The target is a HigB family toxin of a type II toxin-antitoxin system, from a Phycisphaerae bacterium.

Target sequence, possibly a single domain: MNVISRKKLKAFYDATSERRRHAKAFEDWFKLCRKARWQTFQDVKALFGQTDTARDTATRRTATIFDIGGNKYRIVTLIDYLRQTVFITHVMDHAEYDRQKWKKEI

Starting nanobody, numbered sequentially rather than by an antibody scheme: EVQLQESGGGLVQAGGSLRLSCAASGSDISDYFFGWYRQAPGKQREVVAVINHHGTADYVDSVKGRFTISRDNAKNTVYLQMNSLKPEDTAVYYCNVLVFDANSKDEWGKGTLVTVSS

Predicted structure:
Amino acid sequence: MNVISRKKLKAFYDATSERRRHAKAFEDWFKLCRKARWQTFQDVKALFGQTDTARDTATRRTATIFDIGGNKYRIVTLIDYLRQTVFITHVMDHAEYDRQKWKKEI
Amino acid sequence: EVQLQESGGGLVQAGGSLRLSCAASGSDISDYFFGWYRQAPGKQREVVAVINHHGTADYVDSVKGRFTISRDNAKNTVYLQMNSLKPEDTAVYYCNVLVFDANSKDEWGKGTLVTVSS
Repeated sequence: MNVISRKKLKAFYDATSERRRHAKAFEDWFKLCRKARWQTFQDVKALFGQTDTARDTATRRTATIFDIGGNKYRIVTLIDYLRQTVFITHVMDHAEYDRQKWKKEI
Repeated sequence: EVQLQESGGGLVQAGGSLRLSCAASGSDISDYFFGWYRQAPGKQREVVAVINHHGTADYVDSVKGRFTISRDNAKNTVYLQMNSLKPEDTAVYYCNVLVFDANSKDEWGKGTLVTVSS
């Protein structure tokens, strides 16, 4: 898949020493997405079993949410399967994700 | 249905600039995300830049700081400003609507050729 952008991952995990301990997990996620050729969400879930979706019925956009570092972090994406593009919208800790402010920003 | 037409490609020397245009017709573009993509000879098509419906942009590392994606919803047009061009930027450039629904058709225009000479 085309993944845009790795800079959003680095900006997040470089922000604190605690987050930086998980840099390899974020980079391994990026590498796996770059190699993948997903056609549907089922392909995503086969590789990342903890992955979830959230759909906004008003905009018809479906976010695909990945777990990083167990229950510590979330990567929120929009995936275009036909153009083979993963757009990273947000990278957050679990507490920020649960506040759901990111839903208004996609 | 949205129809897209790329233009603005050409031959330019390294260090030069070009502005690509993506003119849309058939629908208002204000709610759509757009991407610019490029394909060099013998390589796969790759994303260059994406812009959301609010005008927020993101870029691949190889073009960040040199390329700017923008939109003018009143003109139904998306742009790619390319500065500090390098020979490795030589490709056919395509624009497309990003669709986050698996039921859409995957269609590409003819693109616009950018050739960067040393």

Every structure and outcome here comes from prediction, and no affinity has been measured.

## Step 1: H53, N96 and F100

The nanobody takes H53→Q in CDR2, with N96→E and F100→K in CDR3, and scores below the starting design, which remains the baseline. F100 rests against the target's strand residues R61, L78, I79 and D80, whereas lysine finds no lasting partner. E96 turns a hydrogen bond with target R83 into a salt bridge, and position 53 stays peripheral. Losing the ring is the likeliest cost, though the mutations are not tested separately.

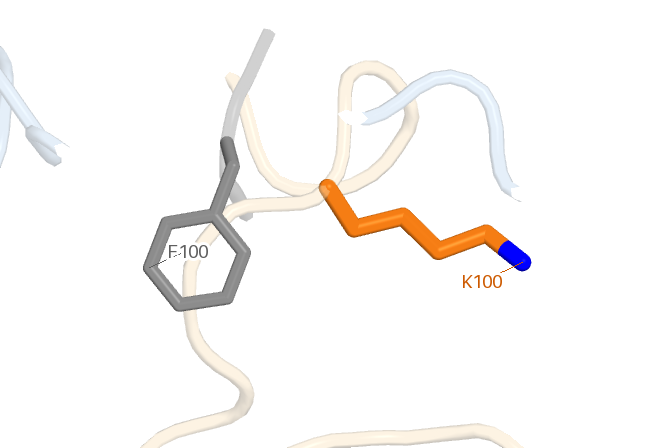
F100→K, with the old binder overlaid on the new pose, the old side chain gray, the new one orange and no target residue (otherwise blue) near enough to draw. Throughout, dashed lines are the polar contacts of just the one model drawn; some don't hold up in repeat predictions, and the text doesn't count them.

## Step 2: D58, V97 and F100

With D58→E, V97→T and F100→P, predicted binding is reduced. In CDR2, glutamate keeps aspartate's salt bridge to target K8 and a hydrogen bond to S5, but loses the bond to S5's backbone. T97 preserves its main-chain bond to target R83. Proline at 100 only grazes target I79, so the surface under the phenylalanine is again vacated, which probably hurts most.

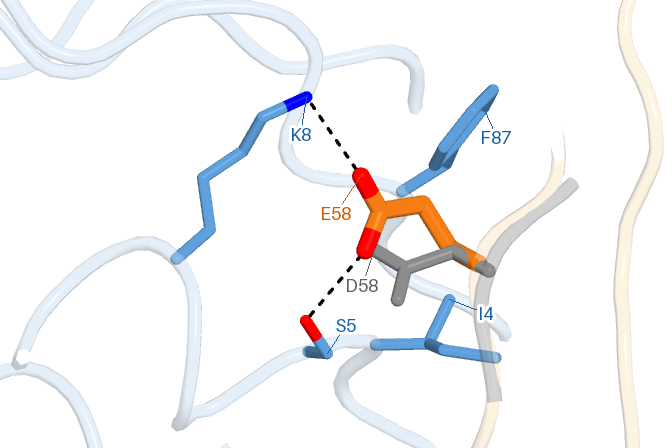
D58→E beside target I4, S5, K8 and F87.

## Step 3: D58, Y59 and N96

D58→A, Y59→S and N96→Q give a much poorer predicted binder. Alanine still touches target I4 but can neither hydrogen-bond to S5 nor pair with K8. Q96 leans on target R83 without asparagine's hydrogen bond, and position 59 stays at the margin. Stripping these polar links plausibly contributes to the drop.

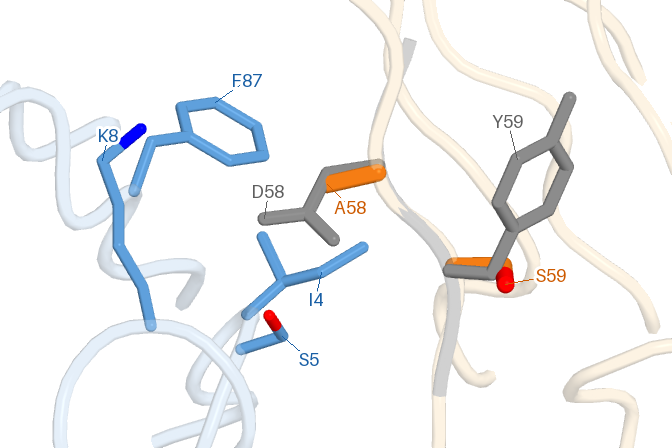
D58→A and Y59→S near target I4, S5, K8 and F87.

## Step 4: F33 and D106

Combining F33→W in CDR1 with D106→R in CDR3 ranks worse than the baseline. Tryptophan covers the same target residues as phenylalanine, R61, L78 and F87, so its bulk buys nothing evident. R106 leaves target L82 and makes a backbone bond to R83, while the binder's K105 loses its own. This brings like charges together, a possible penalty.

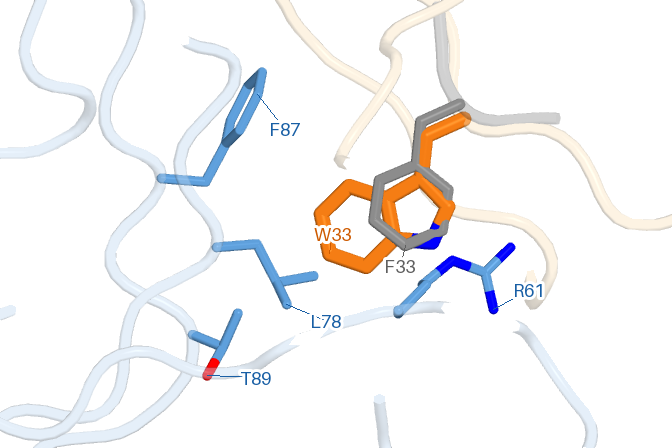
F33→W with target R61, L78, F87 and T89.

## Step 5: D58, Y59 and N96

The variant carrying D58→N, Y59→L and N96→D scores far below the baseline. It cannot be placed reliably on the target, so its contacts cannot be read. Asparagine lacks the charge that pairs D58 with target K8, but that is only one candidate explanation.

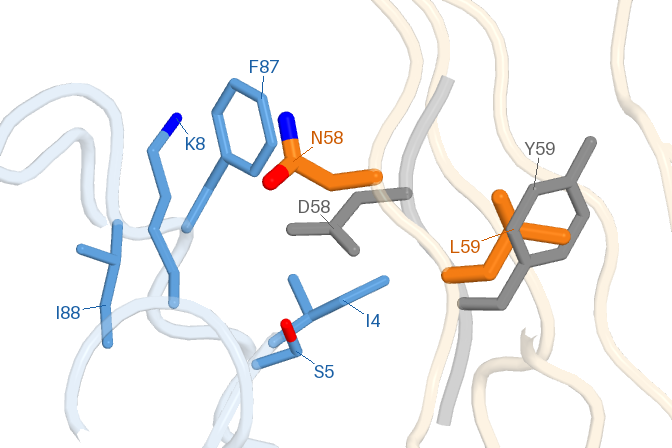
D58→N and Y59→L with target I4, S5, K8, F87 and I88.

## Step 6: D58 and V99

Together, D58→N and V99→F are predicted to diminish binding. N58 lies against target I4 and F87, without the bonds to S5 or the bridge to K8. Since the two side chains are similar in size, this suggests that aspartate's charge matters. In CDR3, F99 keeps the backbone bond to target D80, but its ring adds no contact, and neighbouring F100 trades target R61 for F87.

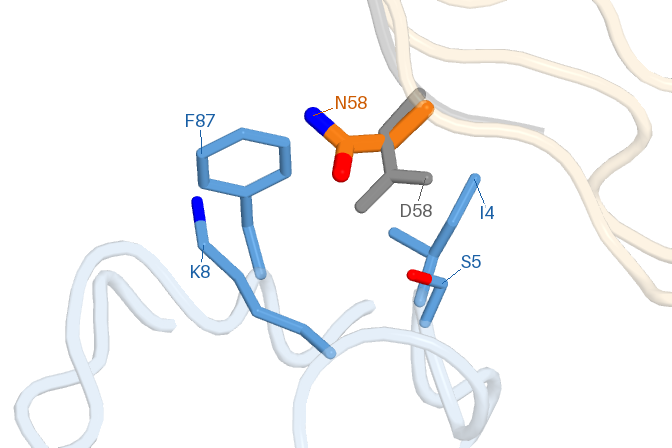
D58→N next to target I4, S5, K8 and F87.

## Step 7: D31, F33 and V97

Predicted binding is reduced by D31→S, F33→E and V97→P. E33 forms a salt bridge with target R61 but abandons the hydrophobic L78 and F87, and S31 loses a backbone bond to R61. Proline, which has no amide hydrogen, gives up position 97's backbone bond to target R83. The binder's framework also loses hydrogen bonds, Y37 to target T85 and V47 to target N2. The new charge pair apparently cannot repay all this.

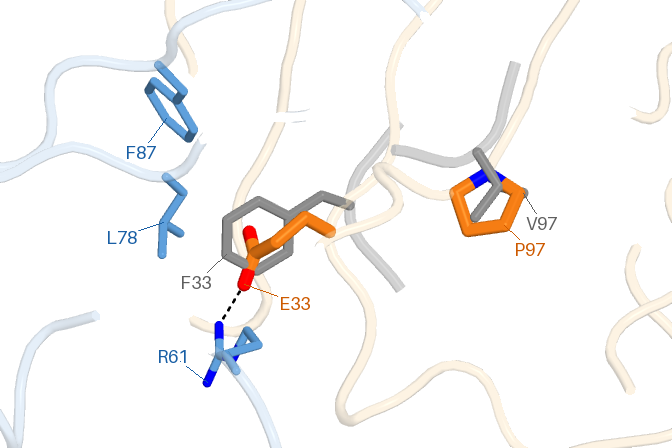
F33→E and V97→P, shown with target R61, L78 and F87.

## Step 8: H53 and D58

A design with H53→I and D58→N ranks far worse. No trustworthy pose emerges. H53 only skims target R61 and I106 in the baseline, whereas D58 is firmly engaged. Yet N58 did allow a pose in step 6, so it cannot be the whole explanation.

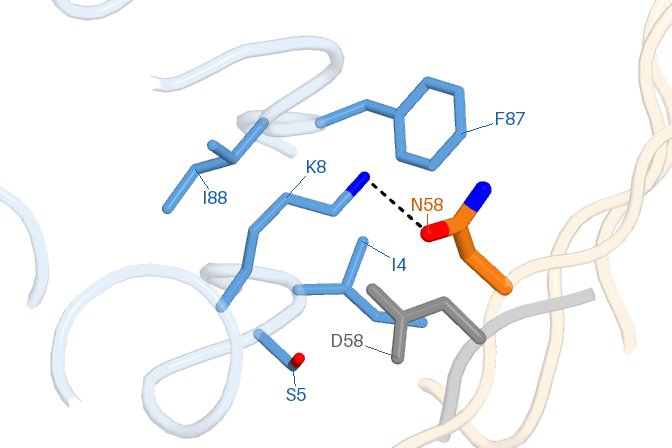
D58→N with target I4, S5, K8, F87 and I88.

## Step 9: D58, Y59 and D106

D58→R, Y59→G and D106→F yield a poorer predicted binder. Arginine lies along target I4, K8 and F87, but it drops the S5 bonds and sets a positive charge beside K8, where repulsion is expected. G59 remains marginal. F106 bonds to target R83 through its backbone, while the binder's N96 and K105 lose their bonds to that residue.

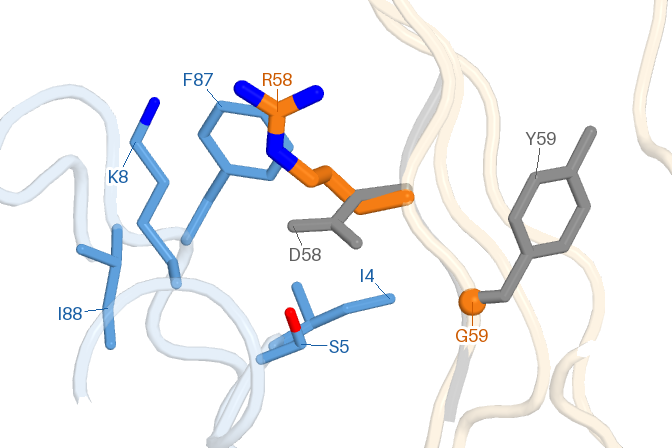
D58→R and Y59→G near target I4, S5, K8, F87 and I88.

## Step 10: F33, F100 and S104

Introducing F33→Q, F100→N and S104→R scores below the baseline. Q33 retains only target R61, and N100 exchanges broad contact for a hydrogen bond to the backbone of target T62. R104 in CDR3 just brushes target L82. Neither ring is left to cover target L78, and polar amides are probably poor substitutes on such a greasy surface.

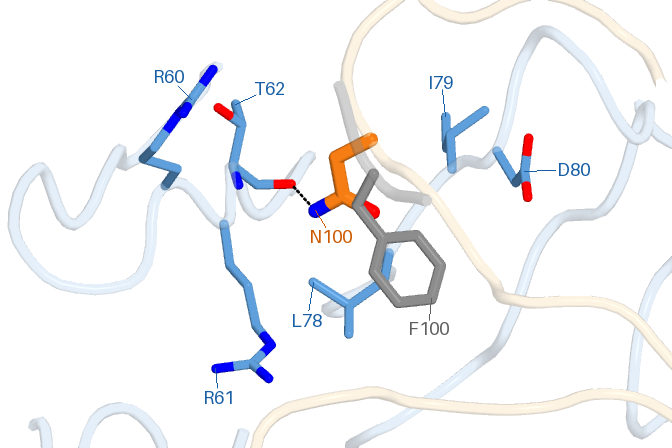
F100→N among target R60, R61, T62, L78, I79 and D80.

## Step 11: Y59 and S104

After Y59→I and S104→R, predicted binding is sharply reduced. Neither original residue has much contact, and R104 even settles against target L82. The losses lie elsewhere: the hydrogen bonds from binder Y37, V47 and K105 to target T85, N2 and R83, respectively. The binder may sit differently, but the local contacts do not explain so large a fall.

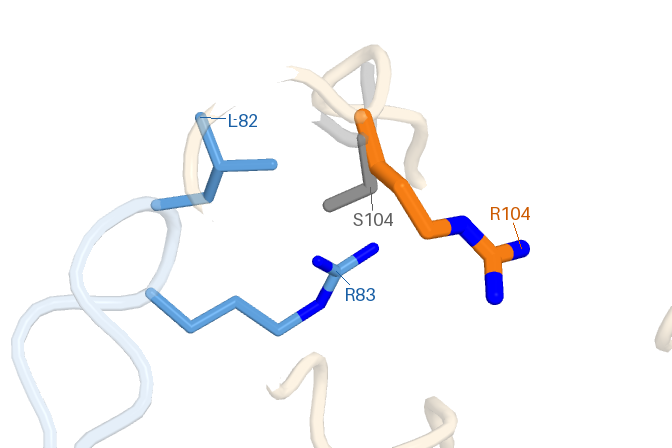
S104→R beside target L82 and R83.

## Step 12: H53, F100 and D106

The combination of H53→W, F100→N and D106→Y ranks far worse than the baseline, and its placement on the target is too uncertain to interpret. It removes the F100 ring from target L78 and I79 while adding bulk at 53 and 106. Any of these could contribute.

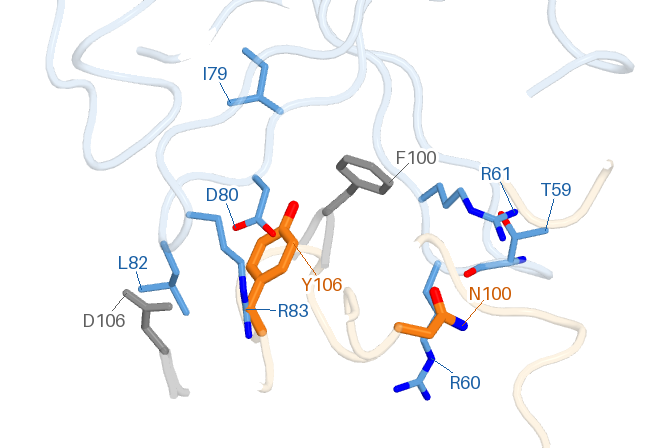
F100→N and D106→Y, laid onto the baseline's pose, with target R60, R61, I79, D80, L82 and R83.

## Step 13: L98 and K105

L98→Q and K105→R, both in CDR3, are predicted to diminish binding. Leucine fits against target D80 and T85; glutamine moves to target F87, which the binder's F33 stops touching. R105 keeps the charge but loses the backbone bond to target R83. A poorer fit of the loop is a reasonable inference.

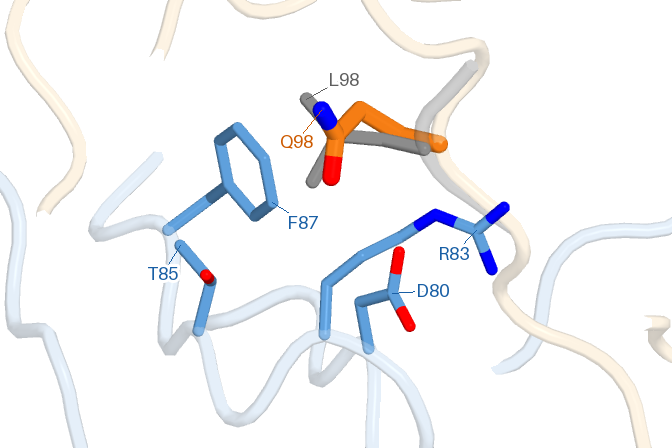
L98→Q with target D80, R83, T85 and F87.

## Step 14: F33 and V99

With F33→Y and V99→G, the design scores above the baseline and replaces it. Tyrosine keeps an aromatic ring on target R61, L78 and F87, and glycine keeps the bond to target D80, which needs only the main chain. Binder Y37 gains contact with target R83, while D58 loses its bond to the backbone of target S5. These small shifts do not clearly explain the gain. Glycine may let CDR3 settle more comfortably, but the hydroxyl could also help.

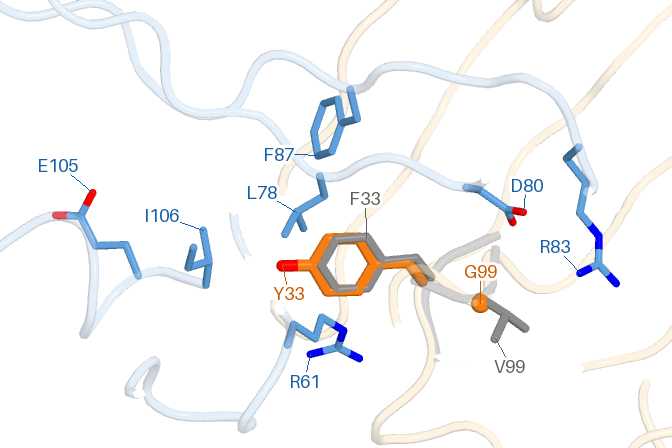
F33→Y and V99→G with target R61, L78, D80, R83, F87, E105 and I106.

## Step 15: N103, S104 and D106

N103→D, S104→I and D106→A make a better predicted binder, and this CDR3 variant becomes the baseline. D103, like the asparagine, stays clear of the target. I104 gives up the serine's hydrogen bond to target R83, and A106 lets go of target L82. Binder N96 and K105 also lose bonds to R83.

The gains appear elsewhere: H53 hydrogen-bonds to target R61, D58 meets target F87, and V97 regains its backbone bond to target R83. The benefit may therefore be indirect, through how the loop sits, and no single mutation can claim it.

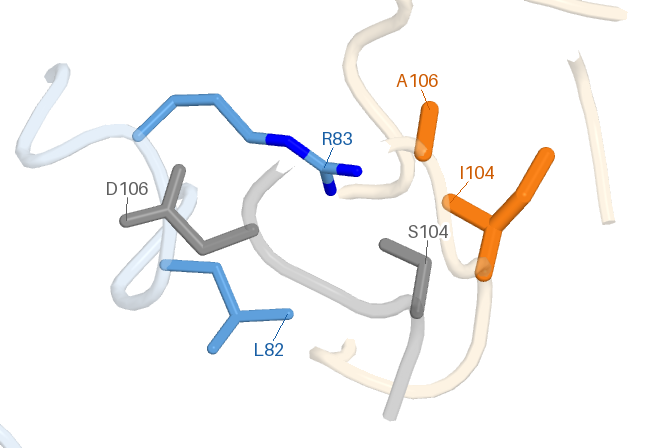
S104→I and D106→A near target L82 and R83.

## Step 16: Y32, L98 and K105

Against the new baseline, Y32→H, L98→I and K105→T score far lower. L98 now touches target D80, R83 and T85; isoleucine keeps only D80 and shifts toward F87. Positions 32, in CDR1, and 105 have little contact to lose, but binder Q44 and H53 lose hydrogen bonds to target R37 and R61. Since isoleucine is also hydrophobic, leucine's shape may be what counts.

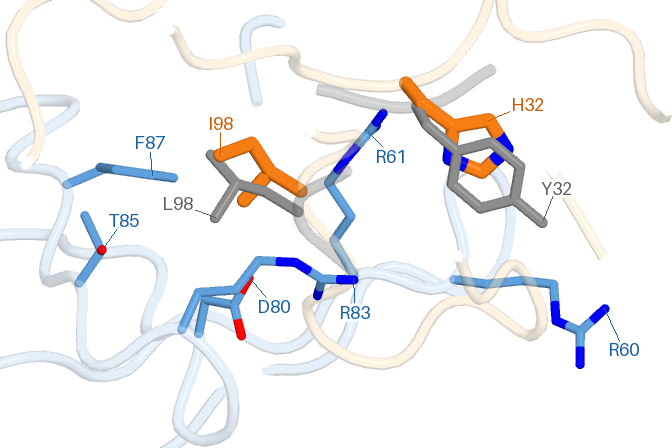
L98→I and Y32→H with target R60, R61, D80, R83, T85 and F87.

## Step 17: Y33, Y59 and F100

Y33→F, Y59→K and F100→W are predicted to diminish binding greatly. F33 keeps tyrosine's partners, and K59 stays peripheral. In the baseline, F100 nestles among target R61, L78, I79, D80 and F87, with its backbone bonded to T62 and D80. Tryptophan retains only R61, suggesting that the larger ring does not fit.

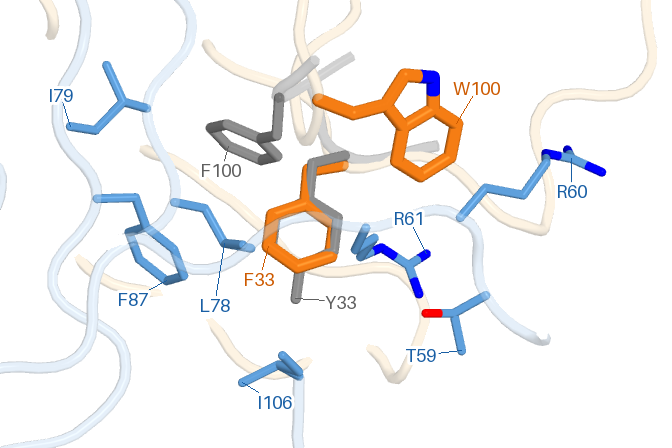
F100→W and Y33→F with target R60, R61, L78, I79 and F87.

## Step 18: Y33, L98 and G99

The design bearing Y33→R, L98→P and G99→F is a far poorer predicted binder. R33 keeps target F87 but leaves L78 and the similarly charged R61. P98 also touches only F87, giving up target D80, R83 and T85. F99 holds the D80 bond and reaches target L82, but binder Y37, V47 and H53 lose their hydrogen bonds. Disruption at the centre probably outweighs the added contact.

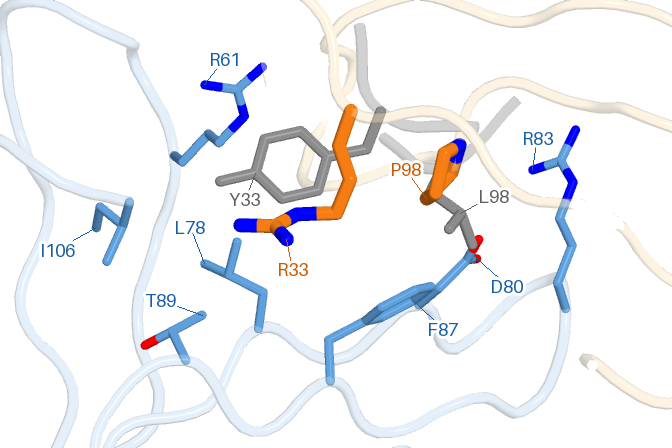
Y33→R and L98→P with target R61, L78, D80, R83 and F87.

## Step 19: H54 and D101

H54→L and D101→N leave predicted binding essentially unchanged, and the baseline is kept. Position 54 in CDR2 stays off the target either way. N101 in CDR3 still touches target T62 but loses the hydrogen bond to it and the salt bridge with target R55. Those links seem dispensable, unless L54 compensates in some unseen way.

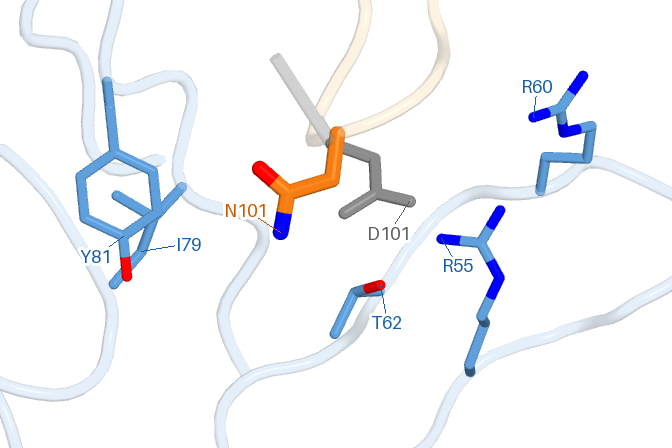
D101→N with target R55, R60, T62, I79 and Y81.

## What the target wants

The best design is the one from step 15, carrying F33→Y, V99→G, N103→D, S104→I and D106→A. It ranks far better than the start, and its modelled interface is confident.

Final sequence: EVQLQESGGGLVQAGGSLRLSCAASGSDISDYYFGWYRQAPGKQREVVAVINHHGTADYVDSVKGRFTISRDNAKNTVYLQMNSLKPEDTAVYYCNVLGFDADIKAEWGKGTLVTVSS

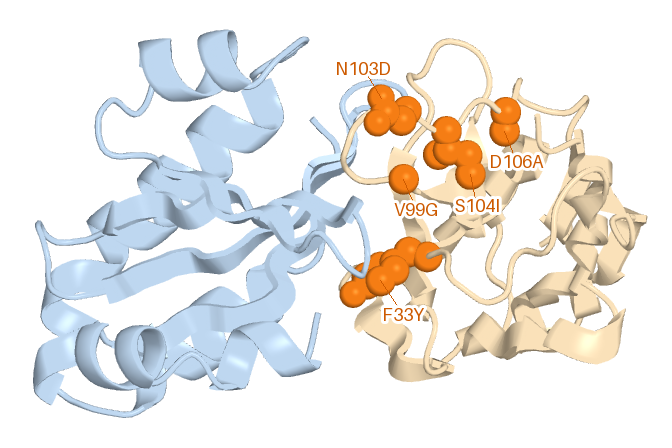
The final complex, with the target pale blue, the binder pale orange and side chains that differ from the start as orange spheres.

Most mutations were tried in groups, so preferences at single positions are inferences. The predictions favor aromatic rings of moderate size over target R61, L78 and F87: tyrosine or phenylalanine at binder position 33, and phenylalanine at 100. They favor leucine at 98, against target D80, R83 and T85, and aspartate at 58, reaching target S5 and K8.

Main-chain bonds from binder 97, 99 and 100 to target R83, D80 and T62 hold CDR3 in place, with glycine at 99 in the best design. Around them, binder D31 and H53 bond to target R61, framework Y37 and Q44 bond to target T85 and R37, and V47 and V50 cover target I4. The stretch from 103 to 106 can change and give up direct contacts.

The predictions disfavor charged residues, amides or tryptophan in place of the two rings, proline at 97, 98 or 100, and arginine at 58, 104 or 106. Binder Y59 is also worth keeping: it hardly meets the target, yet every variant that replaces it ranks worse.